Tuning a minibinder against aminoacrylate peracid reductase

The target is a bacterial aminoacrylate peracid reductase: MIKRIEVGERFSEVAIHNGVAYLAGQVPTDENADAYYQTEQVLAEIDKFLALAGTDKSKILMATVYLADMNDYAEMNRAWDKWVAPQNAPPRAAVQAQLANPKWKVEIVVTAAI

The starting design is a helical minibinder of 82 residues: SEFERLASALLRIWKAAYAGKPPSEEETAEAYALISALFRYARETGDVEQLRELYRELKKYSGGRKEEELMLMAFENFFEMQ

The predicted pose of the binder on its target:
């Protein structure tokens, strides 16, 4: 059975199956903020949906970071490095992608064990 | 203990909201991070009963706000998986 959390018309924020939580891609809440603060906002949203799934960032199985501009890589990492779970840094890919809103500098997709 | 520190920080946010001072966006994000840390602590120690006691205490200070309902649901989901 698939458990879903925060089901909207277009997508769910979380789907849970076989002990794994799949999060929707998280995007900044303040599209006018710089890359550092947009990343902090996205990571805070990830913390929220992991908690709603009954898990936490130390159990992330995979993280994919989409950056609109690779010149923001260092600023994204500055926020990431403050946030990452000590001794439990997840596997990560960081790649360039054009995002659905041109003001979004970052979007992050994670999966986590429960 | 670390549990008591984390639980006290979360309860402070909830009690302030119950007394009419709802959390800022930053305090809401902090609350979810605290919940995540509490879940981690309970898993590592095996002491889920302290977490159940905290859940019951949080319910006493719930004003019915959406974020409070979501946070209580996070606890319920955690317990269901134990």
């Amino acid at each position: 059975m698939i458990k879903r959390i925060e089901v909207g018309e277009r997508f769910s924020e979380v789907a849970i199956h076989n002990g794994v939580a799949y999060l929707a891609g998280q995007v900044p809440t303040d599209e006018n903020a710089d890359a550092y603060y947009q990343t902090e906002q996205v990571l805070a949203e990830i913390d929220k949906f992991l908690a709603l799934a009954g898990t936490d960032k130390s159990k992330i199985l995979m993280a994919t970071v989409y950056l609109a501009d690779m010149n923001d890589y260092a600023e994204m990492n500055r926020a990431w490095d403050k946030w990452v779970a000590p001794q439990n840094a997840p596997p990560r890919a960081a790649v360039q992608a054009q995002l659905a809103n041109p003001k979004w500098k970052v979007e992050i997709v994670v999966t986590a064990a429960i | 203990s670390e549990f008591e520190r984390l639980a006290s920080a979360l309860l402070r946010i909830w009690k302030a909201a119950y007394a009419g001072k709802p959390p800022s966006e930053e305090e809401t994000a902090e609350a979810y991070a605290l919940i995540s840390a509490l879940f981690r602590y309970a898993r590592e120690t095996g002491d889920v009963e302290q977490l159940r006691e905290l859940y019951r205490e949080l319910k006493k200070y719930s004003g019915g706000r959406k974020e409070e309902e979501l946070m209580l649901m996070a606890f319920e989901n955690f317990f269901e998986m134990q």

The site centers on the end of a target helix, from Asp47 to Ala53, and the following loop through Gly54 and Asp56, with Lys3, Ile16 and Ile114 alongside. The binder meets it with helices 2 and 4. All structures and binding effects described here are computational predictions, not measurements. Each mutant is compared with the baseline, the best design up to that point.

The first change is Met81Trp, near the end of binder helix 4, where methionine rests against target Ile114. It is computed to be strongly favorable and enters the baseline. Tryptophan keeps that contact, reaches target Lys3, Ile16 and Gly54, and hydrogen bonds to the backbone of Ala53. It may settle into this corner more easily than flexible methionine, though the new contacts need not be the cause.

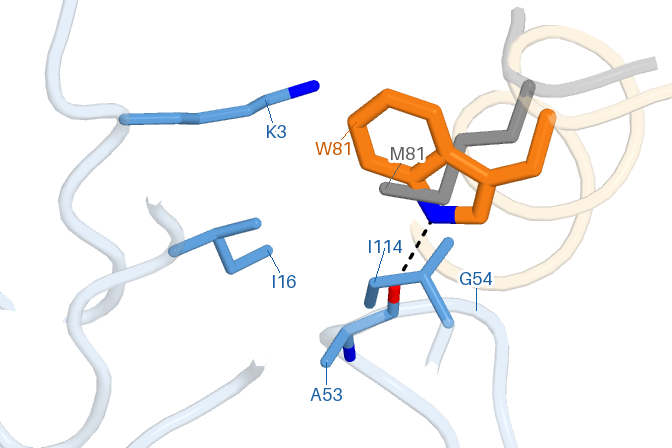
Met81Trp, with the old side chain in gray, the new in orange, and target Lys3, Ile16, Ala53, Gly54 and Ile114 in blue. Here and below, any dashes link polar atoms that lie close in one sampled model; a bond that most other predictions lack is treated as absent in the text.

Trp81Asn trades that ring, spread between target Lys3 and Ile114, for a small amide. The computed effect is neutral, so tryptophan stays. Asparagine touches target Ile114 and hydrogen bonds to the backbone at Ala53 and Gly54, suggesting that a large ring is not essential.

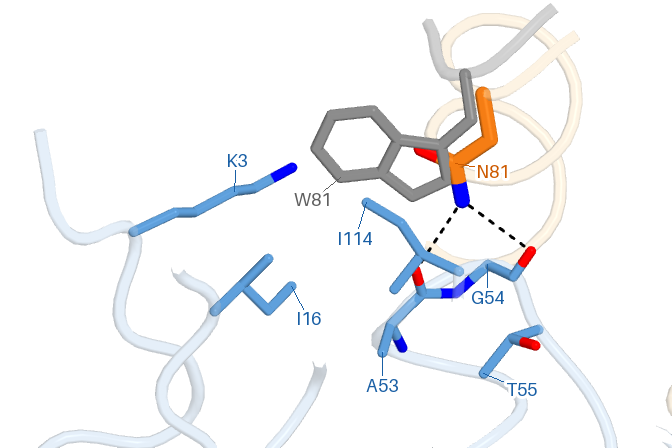
Trp81Asn among target Lys3, Ile16, Ala53, Gly54, Thr55 and Ile114.

Leu70Gln alters a helix 4 leucine that lies against target Leu52. This mutant is computed to be unfavorable. Glutamine still touches Leu52 and adds a hydrogen bond to target Glu6, but binder Lys66 loses its salt bridge to Glu6, and binder Phe39 leaves target Ala51. A greasy side chain is probably the better partner for Leu52.

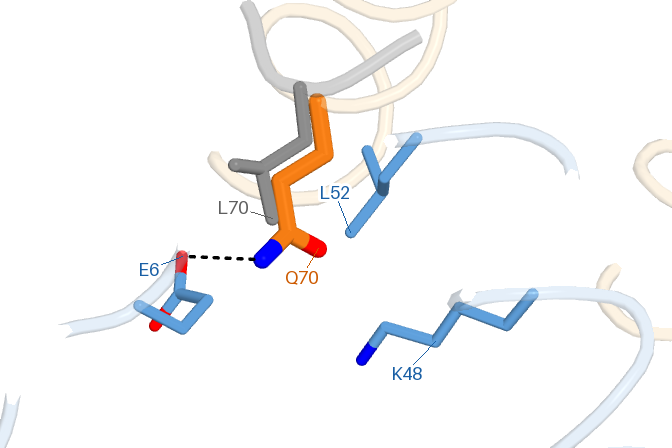
Leu70Gln near target Glu6, Lys48 and Leu52.

Glu27Asp shortens an acidic side chain on helix 2 that has no lasting contact with the target. It is computed to make little difference and is not kept. Aspartate makes no lasting contact either, which likely explains the result.

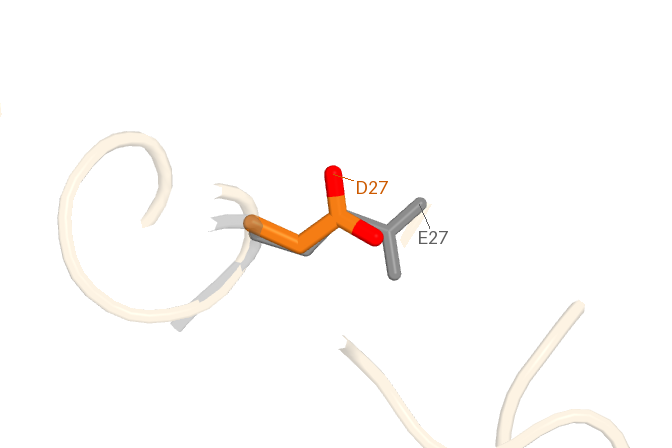
Glu27Asp, with no target residue near enough to show.

The next mutant combines Ser36Arg and Ala74Val. Ser36, on helix 2, grazes target Asp47, Ala51 and Asp56, while Ala74, on helix 4, sits against Ala51 and Leu52. The pair is computed to be strongly unfavorable, and the binder can no longer be placed reliably on the target. Both changes add bulk close to the target, so crowding is plausible, but either could be responsible.

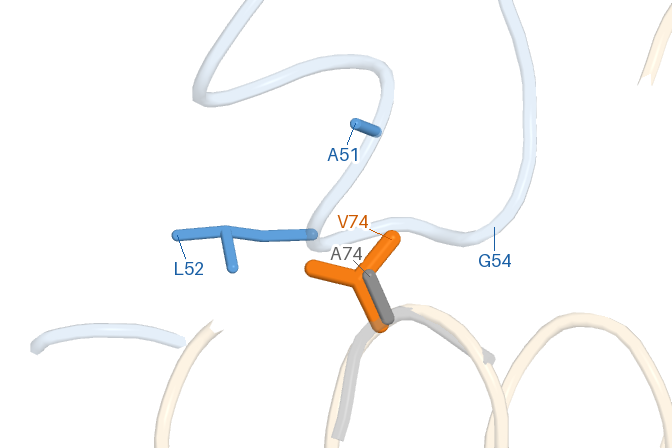
Ala74Val overlaid on the baseline pose, beside target Ala51, Leu52 and Gly54.

Tyr32Gln and Glu67Trp also come together. Tyr32, on helix 2, leans on target Lys48 and Leu52, and Glu67, on helix 4, forms a salt bridge with Lys48. The computed result is unfavorable. Glutamine retains only Lys48, tryptophan finds no steady partner, and contacts shift elsewhere. Losing the aromatic packing, the charge pair or both could account for the decline.

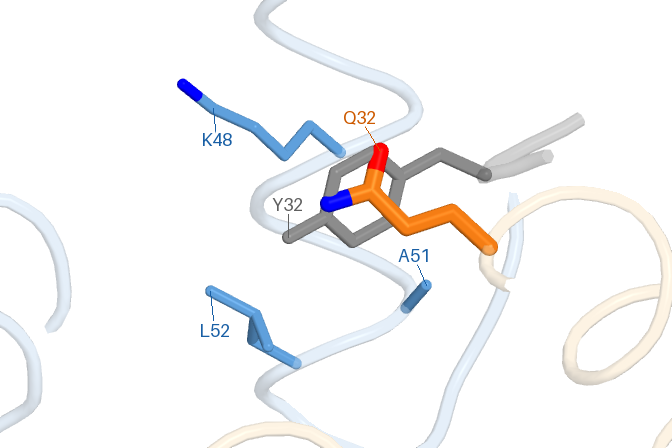
Tyr32Gln with target Lys48, Ala51 and Leu52.

Phe75Leu changes a helix 4 residue that has no persistent target contact. It is computed to be favorable and joins the baseline. Leucine also stays off the target, but binder Phe39 now reaches target Thr55. The benefit may be indirect, through an adjustment in how the binder's helices sit together.

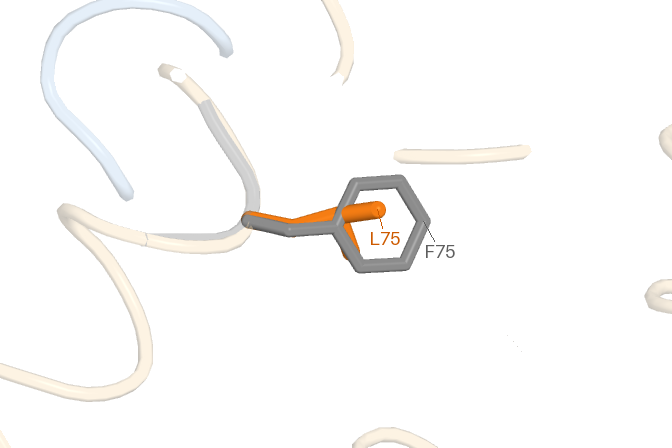
Phe75Leu, with no target residue close enough to draw.

On this baseline, Trp81Asn again replaces the tryptophan, which here touches target Ile16, Gly54 and Ile114 and bonds to the Ala53 backbone. The change is computed to be neutral and is not carried forward. Asparagine again touches Ile114 and bonds to the backbone at Ala53 and Gly54, so it appears to be a workable alternative.

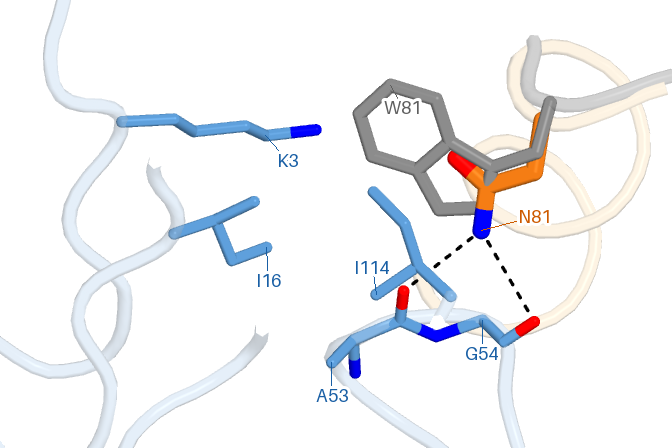
Trp81Asn beside target Lys3, Ile16, Ala53, Gly54 and Ile114.

Lys66Arg and Glu67Asn alter helix 4 neighbors that form salt bridges with target Glu6 and Lys48, respectively. Together they are computed to be highly unfavorable. Arginine preserves the bridge to Glu6, while uncharged asparagine only brushes Lys48. Binder Ala74 also loses target Ala51, and binder Trp81 loses Gly54. The missing charge pair is a reasonable suspect, although this mutant does not isolate it.

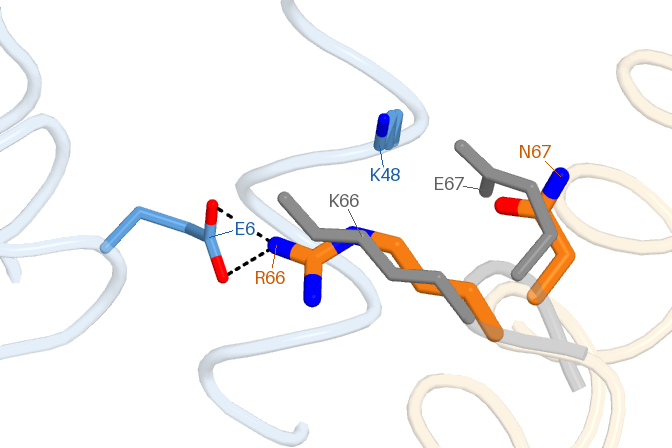
Lys66Arg and Glu67Asn with target Glu6 and Lys48.

Trp81Ile puts a branched hydrocarbon in place of the ring that covers target Ile16, Gly54 and Ile114. This is computed to be strongly unfavorable. Isoleucine holds only Ile114, and binder Phe39, Arg43 and Met73 lose their packing against target Thr55, Lys59 and Leu52, respectively. Branching close to the backbone may fit poorly here and disturb the wider interface.

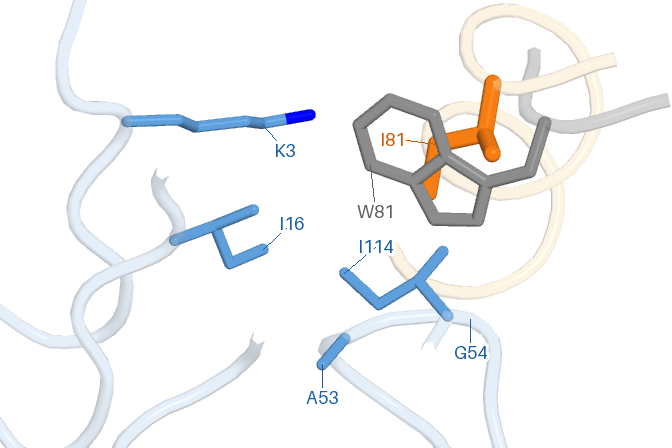
Trp81Ile among target Lys3, Ile16, Ala53, Gly54 and Ile114.

Another mutant pairs Trp14Phe with Ser36Gly. Trp14, on helix 1, has no regular target contact, and Ser36 skims target Asp47, Ala51 and Asp56. The combination is computed to be strongly favorable, and both changes enter the baseline. Phe14 remains off the target and Gly36 just grazes Asp56. Elsewhere, binder Ile35 meets target Ala51 and binder Arg40 hydrogen bonds to the backbone of target Pro86, while binder Lys66 loses its bridge to Glu6. Glycine may let helix 2 settle closer, but the change in helix 1 could matter too.

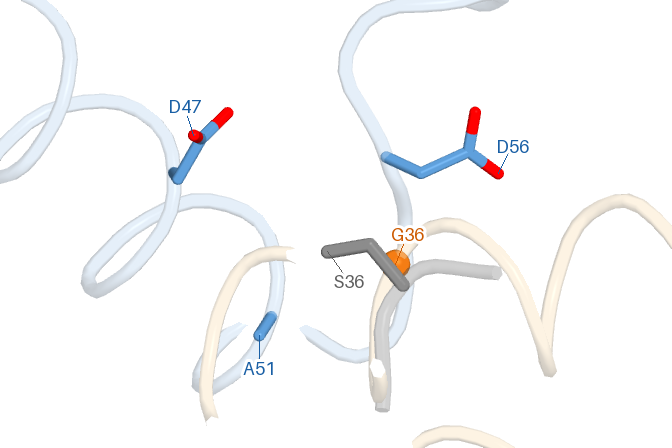
Ser36Gly facing target Asp47, Ala51 and Asp56.

Ala74Trp swaps the methyl group resting on target Ala51 and Leu52 for an indole ring. The computed effect is strongly unfavorable, with no dependable bound arrangement. Because this change comes alone, it offers direct support for the idea that helix 4 has little room to spare here.

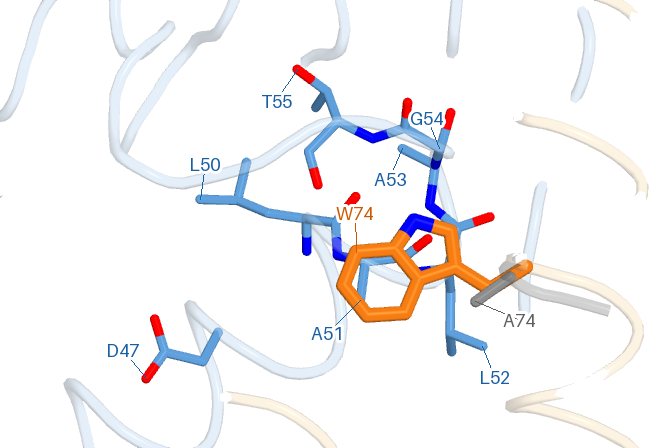
Ala74Trp overlaid on the baseline pose, with target Asp47 and Leu50 through Thr55.

Glu80Asn replaces a helix 4 glutamate that pairs with target Lys3. It is computed to be neutral, and the baseline keeps glutamate. Asparagine makes no sustained contact, so this salt bridge seems to contribute little, as is common for charge pairs exposed to water.

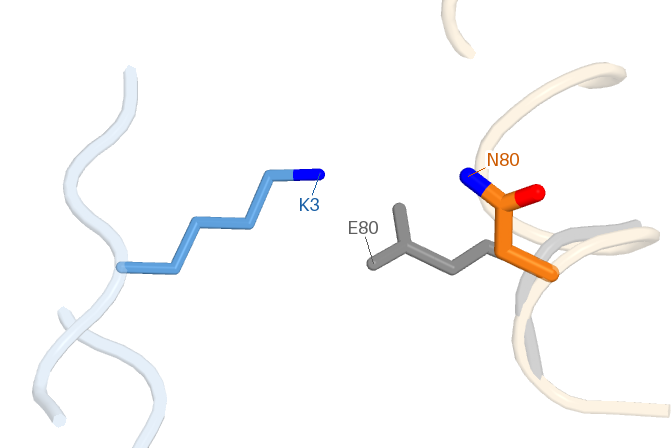
Glu80Asn near target Lys3.

Ala74Ser and Phe78Val both lie on helix 4, where alanine meets target Ala51 and Leu52 and phenylalanine covers Gly54. This mutant is computed to be very unfavorable. Serine touches Ala51 and hydrogen bonds to the backbone of Ala51 and Leu52, and valine still reaches Gly54. The contacts alone do not explain the drop. Burying a hydroxyl or losing a flat ring over glycine might each carry a cost.

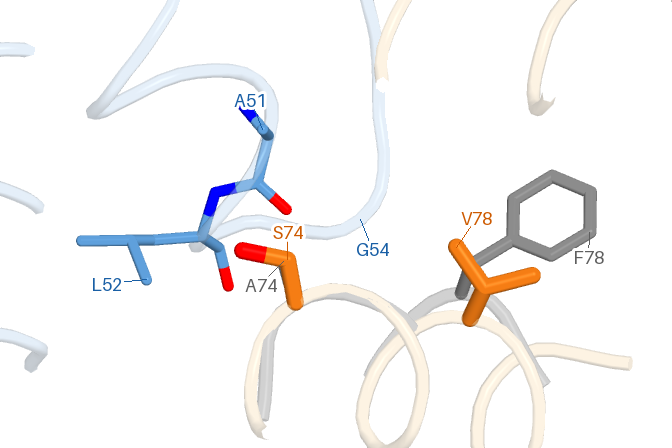
Ala74Ser and Phe78Val against target Ala51, Leu52 and Gly54.

Glu67Met and Ala74Leu replace the binder's salt bridge partner for target Lys48 and its methyl against Ala51 and Leu52. The outcome is computed to be strongly unfavorable, and the binder's placement becomes uncertain. That fits crowding at position 74, though the lost charge may contribute.

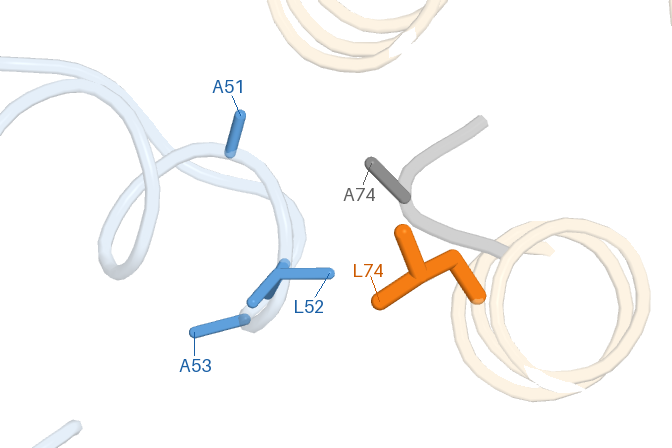
Ala74Leu beside target Ala51, Leu52 and Ala53.

Trp81Ala puts a methyl where the ring touches target Lys3, Ile16, Gly54 and Ile114 and bonds to the Ala53 backbone. The change is computed to be about neutral, so tryptophan remains. Alanine hardly reaches Ile114, and binder Ile35 loses target Ala51. On this baseline, then, neither the ring nor its hydrogen bond seems necessary. Methionine and isoleucine may have fit awkwardly, or the later changes may have made this position less important.

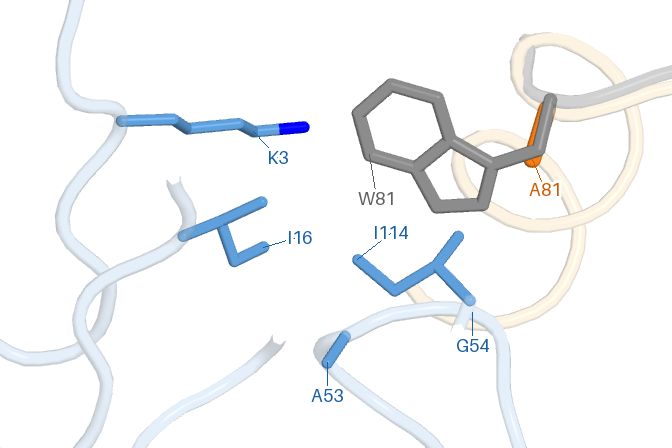
Trp81Ala with target Lys3, Ile16, Ala53, Gly54 and Ile114.

Tyr32Leu changes the helix 2 tyrosine, which now lies against target Asp47 and Lys48. It is computed to be strongly unfavorable. Leucine contacts target Lys48, Ala51 and Leu52, but binder Glu67 loses its salt bridge and binder Ile35 leaves Ala51. Binder Arg40 gives up its bond to target Pro86 and rests on Asp56. The tyrosine ring may help position both Lys48 and helix 2.

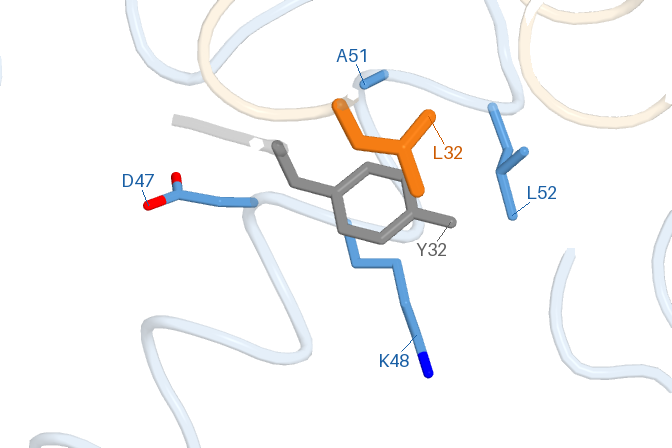
Tyr32Leu with target Asp47, Lys48, Ala51 and Leu52.

The best design carries Trp14Phe, Ser36Gly, Phe75Leu and Met81Trp. It has a confidently predicted interface and is computed to be far more favorable than the start.

Its sequence is: SEFERLASALLRIFKAAYAGKPPSEEETAEAYALIGALFRYARETGDVEQLRELYRELKKYSGGRKEEELMLMALENFFEWQ

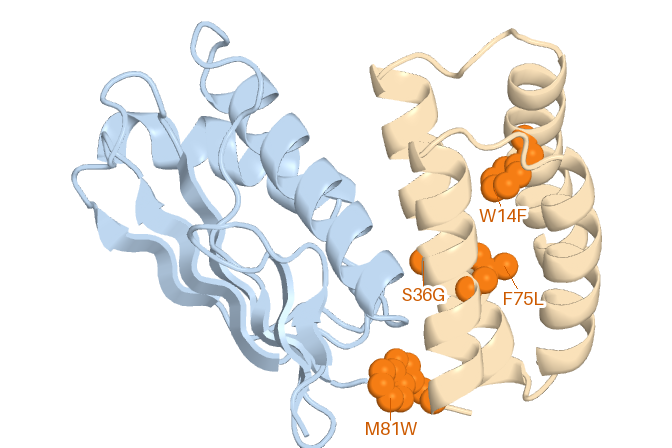
The whole complex, with the target in pale blue, the binder in pale orange and the changed side chains as orange spheres.

The predictions favor a binder that fits closely around target Ala51, Leu52 and Gly54. That means a small alanine at binder position 74, a hydrophobic leucine at 70 and tyrosine at 32, with Phe39 and Phe78 covering target Gly54. Glycine at 36 is favored together with phenylalanine at 14, and leucine at 75 helps without touching the target. Among the binder's charges, Glu67 opposite target Lys48 looks worth keeping, though it is never changed alone, while Glu80 appears dispensable.

At binder position 81, the predictions favor tryptophan over methionine or isoleucine, with asparagine and alanine doing about as well where tried. Elsewhere, they argue against bulk at 74, glutamine at 70 and leucine at 32, and against assuming that an added hydrogen bond will make up for poorer packing.